User: The target is a bacterial dipeptidyl-peptidase SH3 domain-containing protein from Novosphingobium: MTVEASPLPIDVPAAQLALLRPADRSDKPHLPVRGDLAHIGLAGRYFVPHYAVPMPHTIKAIAVLRAAGKAEGEELRTLRAGEVFDVLDMSGGWAWGQCEDDMLVGYVELTAIEARP

The starting binder is this nanobody: QLQLVESGGGLVQAGGSLRLSCTASGSTDKMGWFRQGPGKEREFVAVINWSSGSTYYVDSVKGRFTISRDNAKNTLYLQMNSLKSEDTAVYYCAANTDRYLPFIYWGKGTRVTVSS

Folding the sequences together gives this model.
Amino acid sequence: MTVEASPLPIDVPAAQLALLRPADRSDKPHLPVRGDLAHIGLAGRYFVPHYAVPMPHTIKAIAVLRAAGKAEGEELRTLRAGEVFDVLDMSGGWAWGQCEDDMLVGYVELTAIEARP
Amino acid sequence: QLQLVESGGGLVQAGGSLRLSCTASGSTDKMGWFRQGPGKEREFVAVINWSSGSTYYVDSVKGRFTISRDNAKNTLYLQMNSLKSEDTAVYYCAANTDRYLPFIYWGKGTRVTVSS
């Protein structure tokens, strides 16, 4: 994977603060960066301790995409069965990832997804 | 290395219309528009899946803005109607080249100023 073009300004955390932060939140709805983890396609643009390769999954039944990995997390939108969700991390019963259709980033319950071949 | 070039920005009175264009130098999977208003963080405006034509919009522009494409020209459009002063921003074109990539290609932006 090669990232060549100079990126135009995107709302980034202060440069070099790609390392873990106490407030551990990136709420930018289309930026797959979390305090300790980023989508591998952002390597060279955001510096974090870990990068994840997206793993495609399918939404099994209607589910809610949330801004945080907990049941009271802000609802971002409803996901329908058959939608593709690219998982970047799984922890505590939740998957963090990115929706294929509109590139929205967030959390969905692990019980709502299954890996695609 | 995909390049994105925006055009069509300018000064327009509230209630007016403007059409932005973004030409891509090669094939894309998703293309979209983001904007950054004065003193604000960059925010999502709209996205189109290049092959399927499916579109998604932020709520504040639904019914007023239309994202569209011209495959023959590799050009993305944003038709902006019923413009409001809060639509004043630099508008950025964004794209990926593969469904497995986030938006990593960005244009330099085109400024839209909506005067009251």

Where do they meet?

Expert: Numbering sequentially along each chain, the binder's loop from Asn96 to Ile104 meets target Pro32, His39, Gly41, Leu42, Arg45, Pro56, Glu100 and Met103. Binder Lys30, Val47 and Tyr56 line the target's acidic stretch, Glu100 through Asp102, while binder Phe34 and Phe44 rest against target His30. All structures and effects on binding described here are computed, not measured.

User: Binder Arg99 forms a salt bridge with target Glu100. Is the target predicted to be bound less tightly after Arg99 to Lys?

Expert: No, about equally tightly, so Arg99 stays. The pose shifts, and lysine only grazes target Asp86 and Glu100. Keeping the positive charge may be enough.

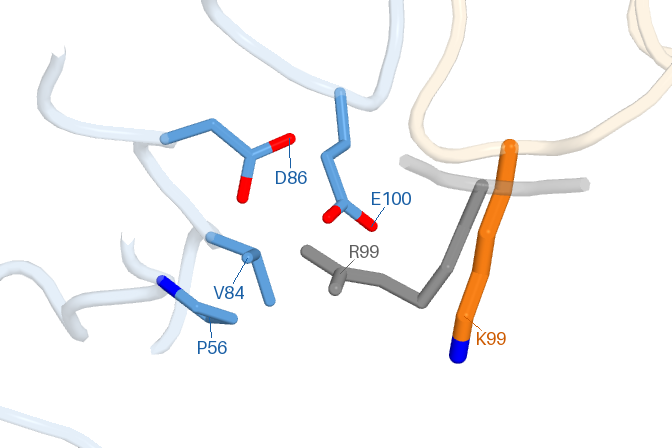
Arg99 to Lys near target Asp86 and Glu100, with the old side chain gray, the new one orange and target residues blue. Throughout, dashed lines are the polar contacts of just the one model drawn; the text follows the consensus of the predictions, so the two can differ.

User: Binder Pro102 nestles against target Pro32, His39, Gly41 and Leu42. Does Pro102 to Asp disrupt association?

Expert: Yes, predicted association is severely disrupted, and no reliable pose emerges. A charge probably suits this largely nonpolar patch poorly.

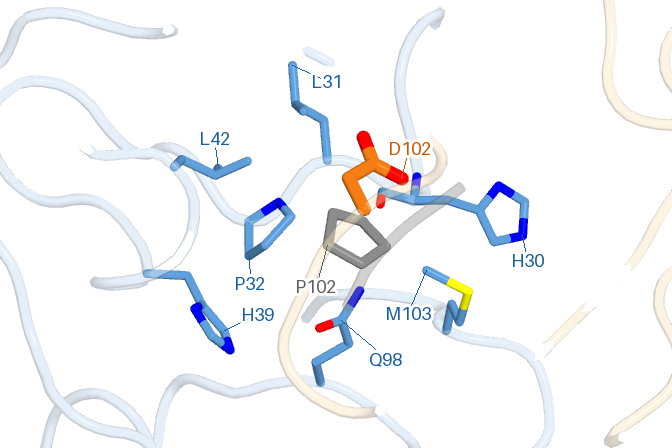
Pro102 to Asp among target Pro32, His39 and Leu42.

User: Binder Ile104 lies against target Arg45 and hydrogen-bonds to it through its own backbone. Is the Ile104 to Phe mutant a better binder?

Expert: No, it is predicted to be poorer. Its placement is uncertain, but the ring may be too bulky.

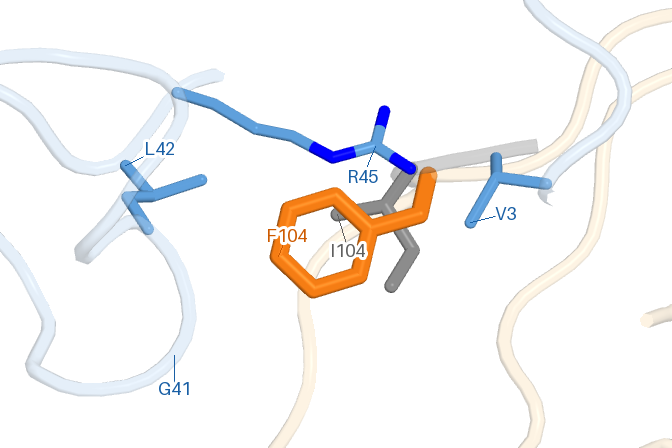
Ile104 to Phe near target Leu42 and Arg45.

User: At that same contact, will Ile104 to Glu loosen binding?

Expert: Yes, modelled binding is looser. Glutamate keeps both contacts and even adds a salt bridge to target Arg45, which apparently cannot make up for losing a branched, nonpolar side chain.

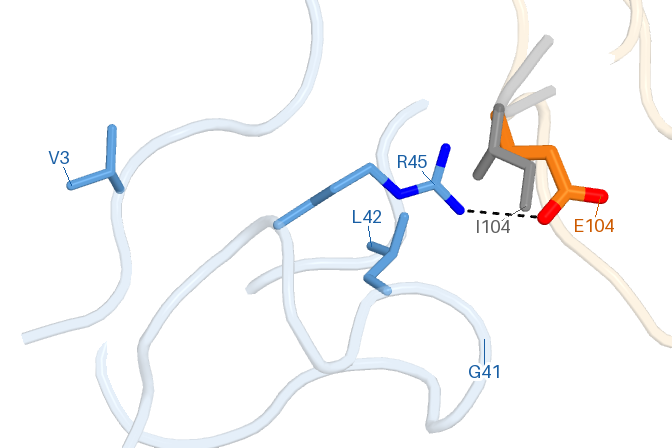
Ile104 to Glu near target Leu42 and Arg45.

User: Binder Ser52 has no consistent contact with the target. Does Ser52 to Thr disrupt association?

Expert: No, predicted association is promoted, and this mutant becomes the working design. Threonine has no consistent contact either. Elsewhere, binder Arg99 is no longer close to the like-charged target Arg116, but the local contacts don't explain the gain.

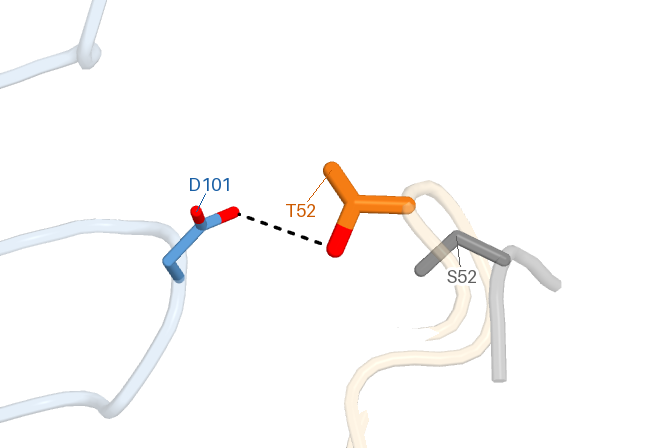
Ser52 to Thr near target Asp101, with the old binder laid onto the new pose.

User: Returning to binder Ile104, against target Arg45, does Ile104 to Lys make a better binder?

Expert: No, a far poorer one is predicted, with no dependable pose. Lysine probably adds repulsion from that arginine to the loss of isoleucine's packing.

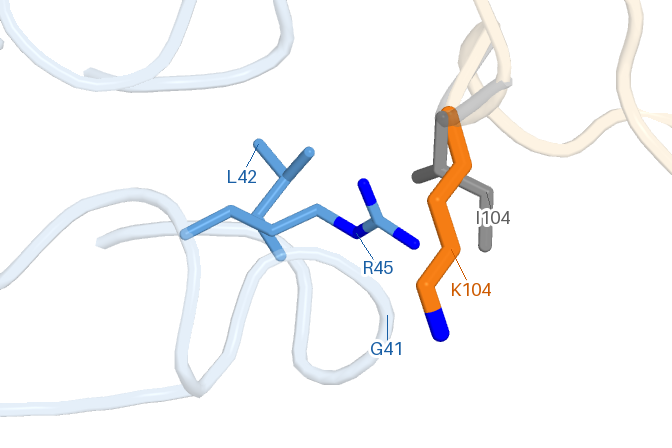
Ile104 to Lys, laid onto the earlier pose beside target Arg45.

User: Binder Leu101 only brushes target His39, Gly41 and Met103. Will the target be held less tightly after Leu101 to Gly?

Expert: Yes, much less tightly in the prediction, and the pose is unresolved. Such light contacts hardly explain this; glycine may leave the loop too flexible to position its neighbours.

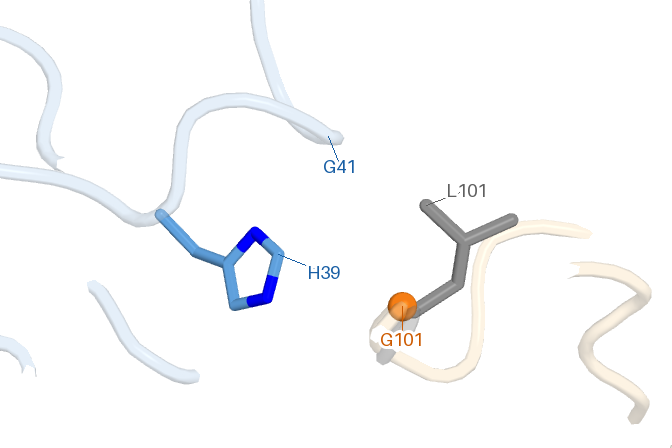
Leu101 to Gly near target His39 and Gly41.

User: Binder Asn49 hydrogen-bonds to target Asp101. Does Asn49 to Glu disrupt association?

Expert: Yes, heavy disruption is expected, and the binder finds no clear placement. Glutamate cannot donate that hydrogen bond and probably repels the target's acidic stretch.

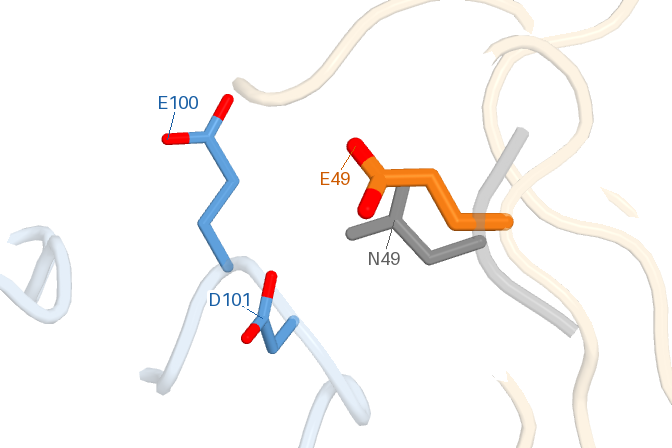
Asn49 to Glu, laid onto the earlier pose beside target Glu100 and Asp101.

User: Binder Tyr100 hydrogen-bonds through its backbone to target His39. Is the Tyr100 to Arg mutant a better binder?

Expert: Yes, it is predicted to be far better, and Arg100 joins Thr52 in the working design. Arginine keeps the backbone bond, lies against target Pro54, Pro56 and Asp86, and forms salt bridges with target Asp86 and Glu100. Its reach and positive charge likely suit this pair of acids.

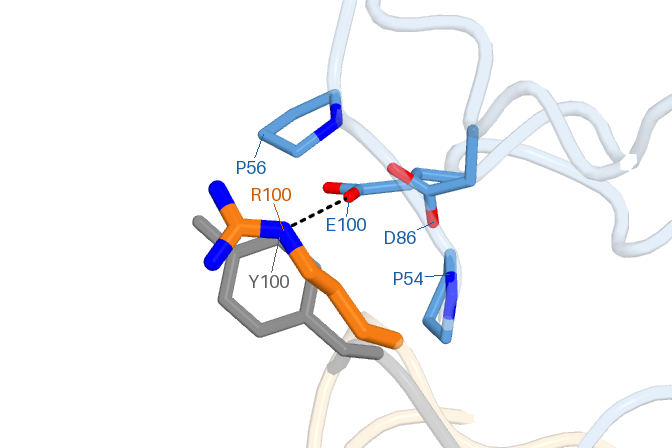
Tyr100 to Arg among target Pro54, Pro56, Asp86 and Glu100.

User: Binder Val47 rests on target Asp102. Will Val47 to Asp weaken binding?

Expert: Yes, computed binding is much weaker, with no trustworthy pose. Setting one carboxylate against another is the likely problem.

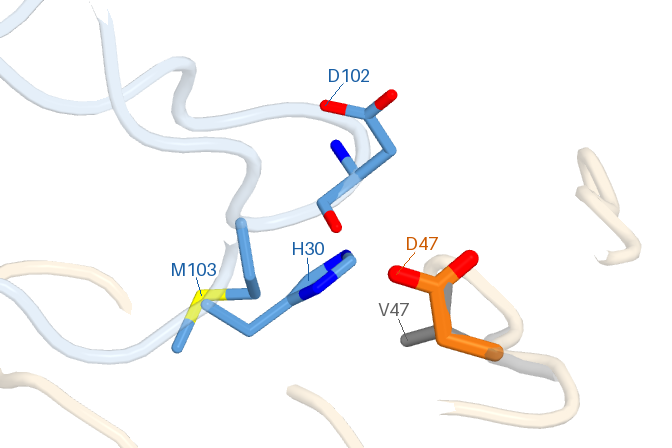
Val47 to Asp, laid onto the earlier pose beside target His30, Asp102 and Met103.

User: Binder Arg99 still pairs with target Glu100. Does Arg99 to Leu disrupt association?

Expert: Yes, predicted association suffers greatly. Leucine still touches that glutamate, and binder Arg100 now packs against it too, but position 99 loses its salt bridge. Since lysine was tolerated earlier, charge seems to matter more than packing.

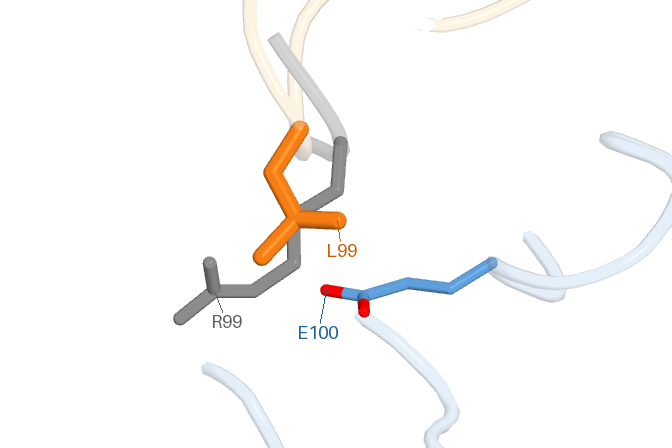
Arg99 to Leu beside target Glu100.

User: Binder Pro102 now sits against target Pro32, His39 and Leu42. Does Pro102 to Leu give a better binder?

Expert: No, it is modelled as far poorer, without a settled pose. Being nonpolar is apparently insufficient; leucine may be too large or too flexible.

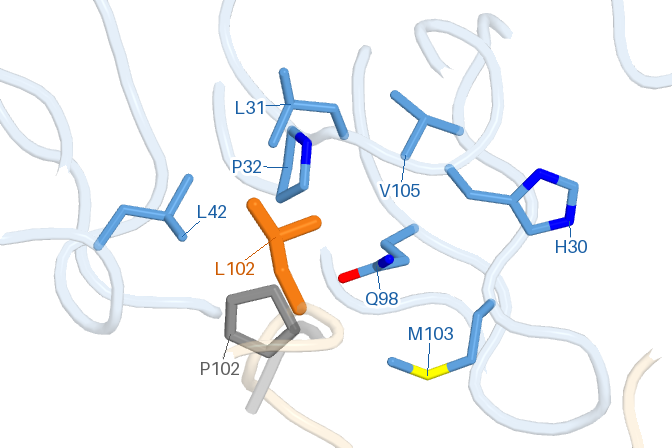
Pro102 to Leu, laid onto the earlier pose among target Pro32, Leu42 and Met103.

User: Binder Tyr105 just grazes target Arg45. Will the target be bound less tightly after Tyr105 to Arg?

Expert: No, predicted binding is about equal, and Tyr105 stays. The new arginine sits near the like-charged target Arg45, perhaps tolerated because water screens charges at the interface's edge.

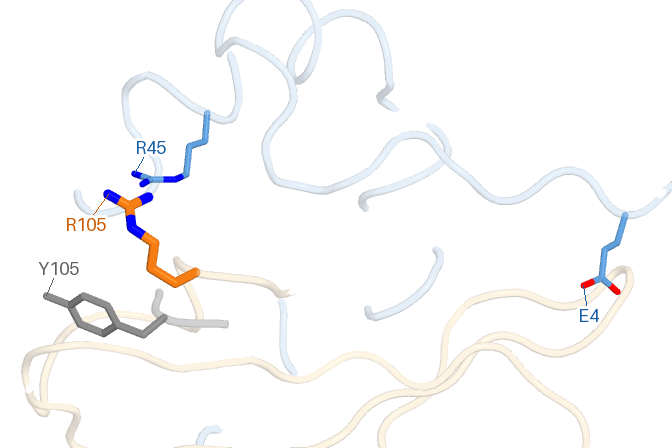
Tyr105 to Arg near target Glu4 and Arg45.

User: Binder Ile104 retains its packing and backbone bond with target Arg45. Does Ile104 to Asp disrupt association?

Expert: Yes, disruption is predicted. The backbone bond survives but the packing is lost, while binder Lys30 gains packing against target Glu100. Again, an opposite charge seems a poor substitute for isoleucine's shape.

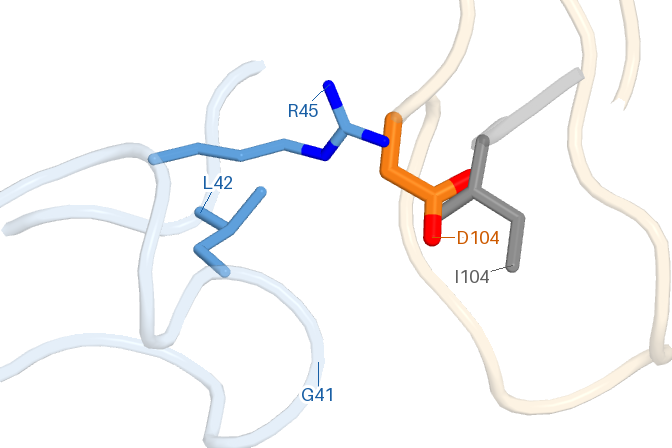
Ile104 to Asp near target Gly41, Leu42 and Arg45.

User: Where binder Val47 meets target Asp102, does Val47 to Ala make a better binder?

Expert: No, it is expected to be poorer. The pose shifts and alanine makes no lasting contact, though binder Tyr56 gains a hydrogen bond to the backbone of target Asp101. Alanine is probably too short to fill valine's place.

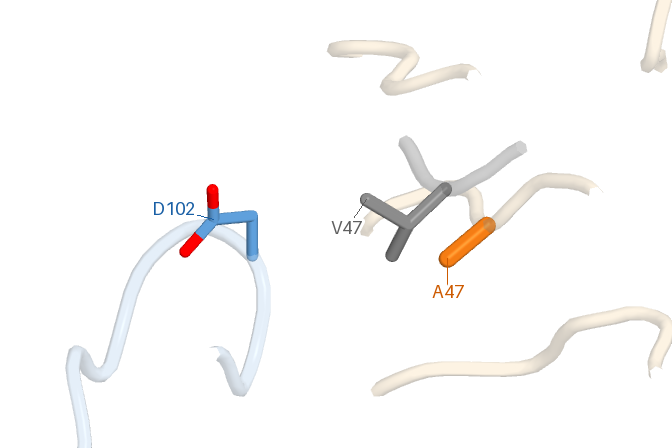
Val47 to Ala beside target Asp102.

User: In the patch formed by target Pro32, His39 and Leu42, will binder Pro102 to Ala loosen the hold?

Expert: Yes, the modelled hold is far looser, and the pose is uncertain. Even a small nonpolar replacement falls short, suggesting that proline's ring and backbone restraint matter.

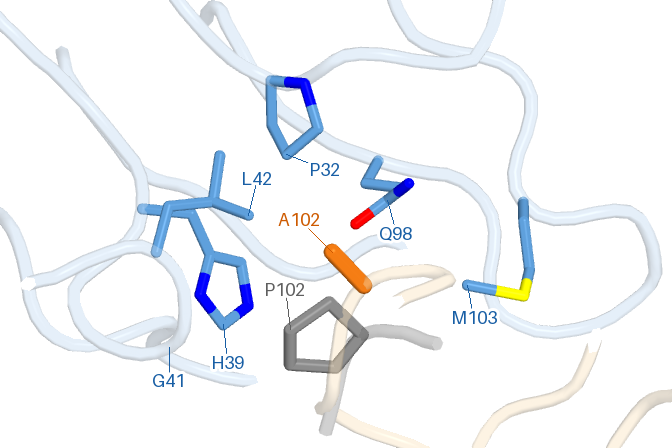
Pro102 to Ala among target Pro32, His39 and Leu42.

User: In that same patch, does Pro102 to Gln disrupt association?

Expert: Yes, severely, according to the prediction, which offers no reliable pose. Glutamine probably sacrifices the same rigidity while bringing a polar group into nonpolar surroundings.

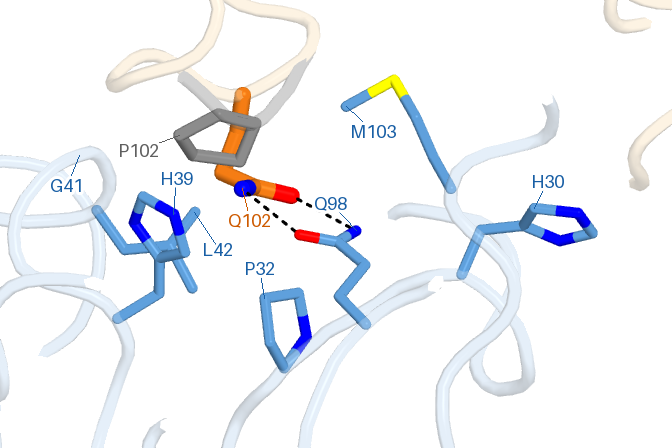
Pro102 to Gln among target Pro32, His39 and Leu42.

User: At binder Arg99's salt bridge to target Glu100, does Arg99 to Tyr give a better binder?

Expert: No, a much poorer one is predicted, with no clear placement. Tyrosine can hydrogen-bond but, like leucine, lacks the charge this position seems to need.

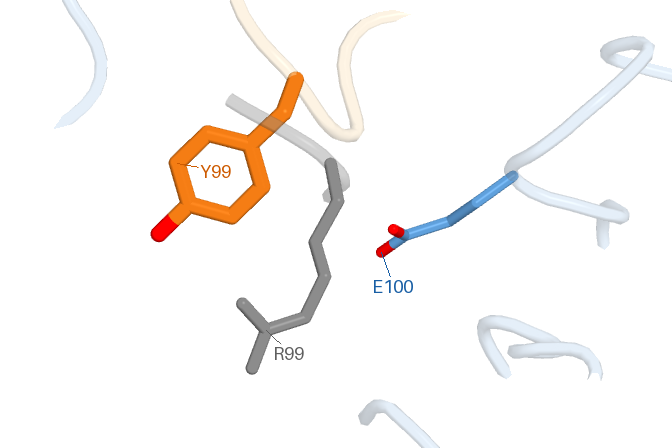
Arg99 to Tyr beside target Glu100.

User: Binder Tyr105 still skims target Arg45. Will the target be bound less tightly after Tyr105 to Gly?

Expert: No, computed binding is about the same, so the working design is unchanged. Glycine has no consistent target contact, suggesting that the ring contributes little.

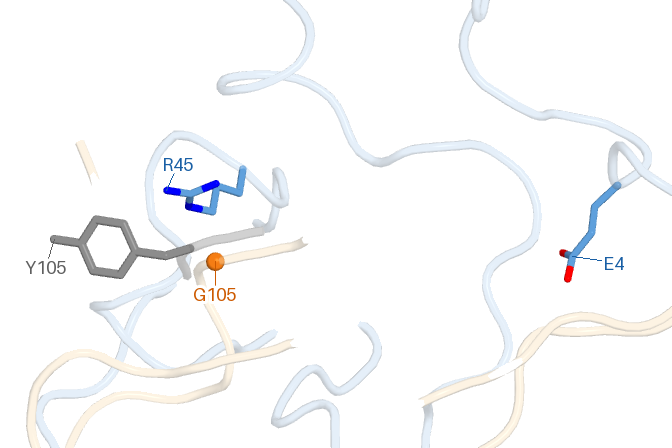
Tyr105 to Gly near target Glu4 and Arg45.

User: Which design ranks highest overall?

Expert: The one carrying Ser52 to Thr and Tyr100 to Arg. It has a confidently modelled interface and is predicted to bind far better than the start.

Its sequence is: QLQLVESGGGLVQAGGSLRLSCTASGSTDKMGWFRQGPGKEREFVAVINWSTGSTYYVDSVKGRFTISRDNAKNTLYLQMNSLKSEDTAVYYCAANTDRRLPFIYWGKGTRVTVSS

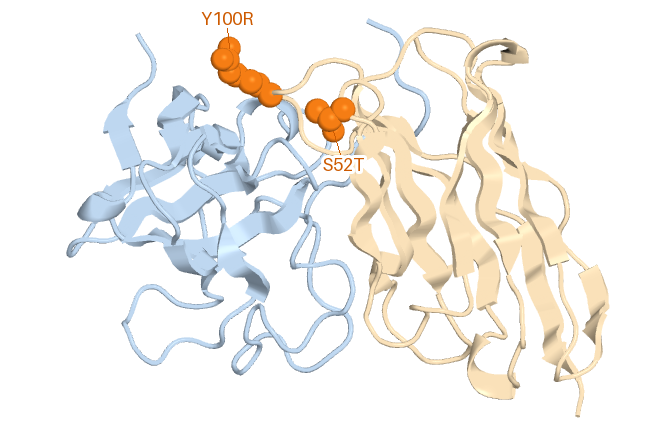
The whole complex, with the target pale blue, the binder pale orange, and binder Thr52 and Arg100 as orange spheres.

User: What does this target want from a binder?

Expert: The predictions favor positive charge facing target Asp86 and Glu100: arginine at binder position 100, and arginine at 99, where lysine was comparable alongside Tyr100. They favor proline at binder 102 against target Pro32, His39 and Leu42, leucine over glycine at binder 101, and isoleucine at binder 104 against target Arg45.

Along target Asp101 and Asp102, they favor the binder's hydrogen-bonding Asn49 and branched Val47, with threonine at binder 52 preferred for unclear reasons. Binder Lys30, Phe34, Phe44, Tyr56, Asn96 and Phe103 also line the interface, though no mutant tests them, while binder position 105 tolerates both arginine and glycine.

In the binder, the predictions argue against acids at 47 or 49, shortening Val47, removing the charge at 99, replacing Pro102, and putting an aromatic or charged side chain at 104, especially lysine.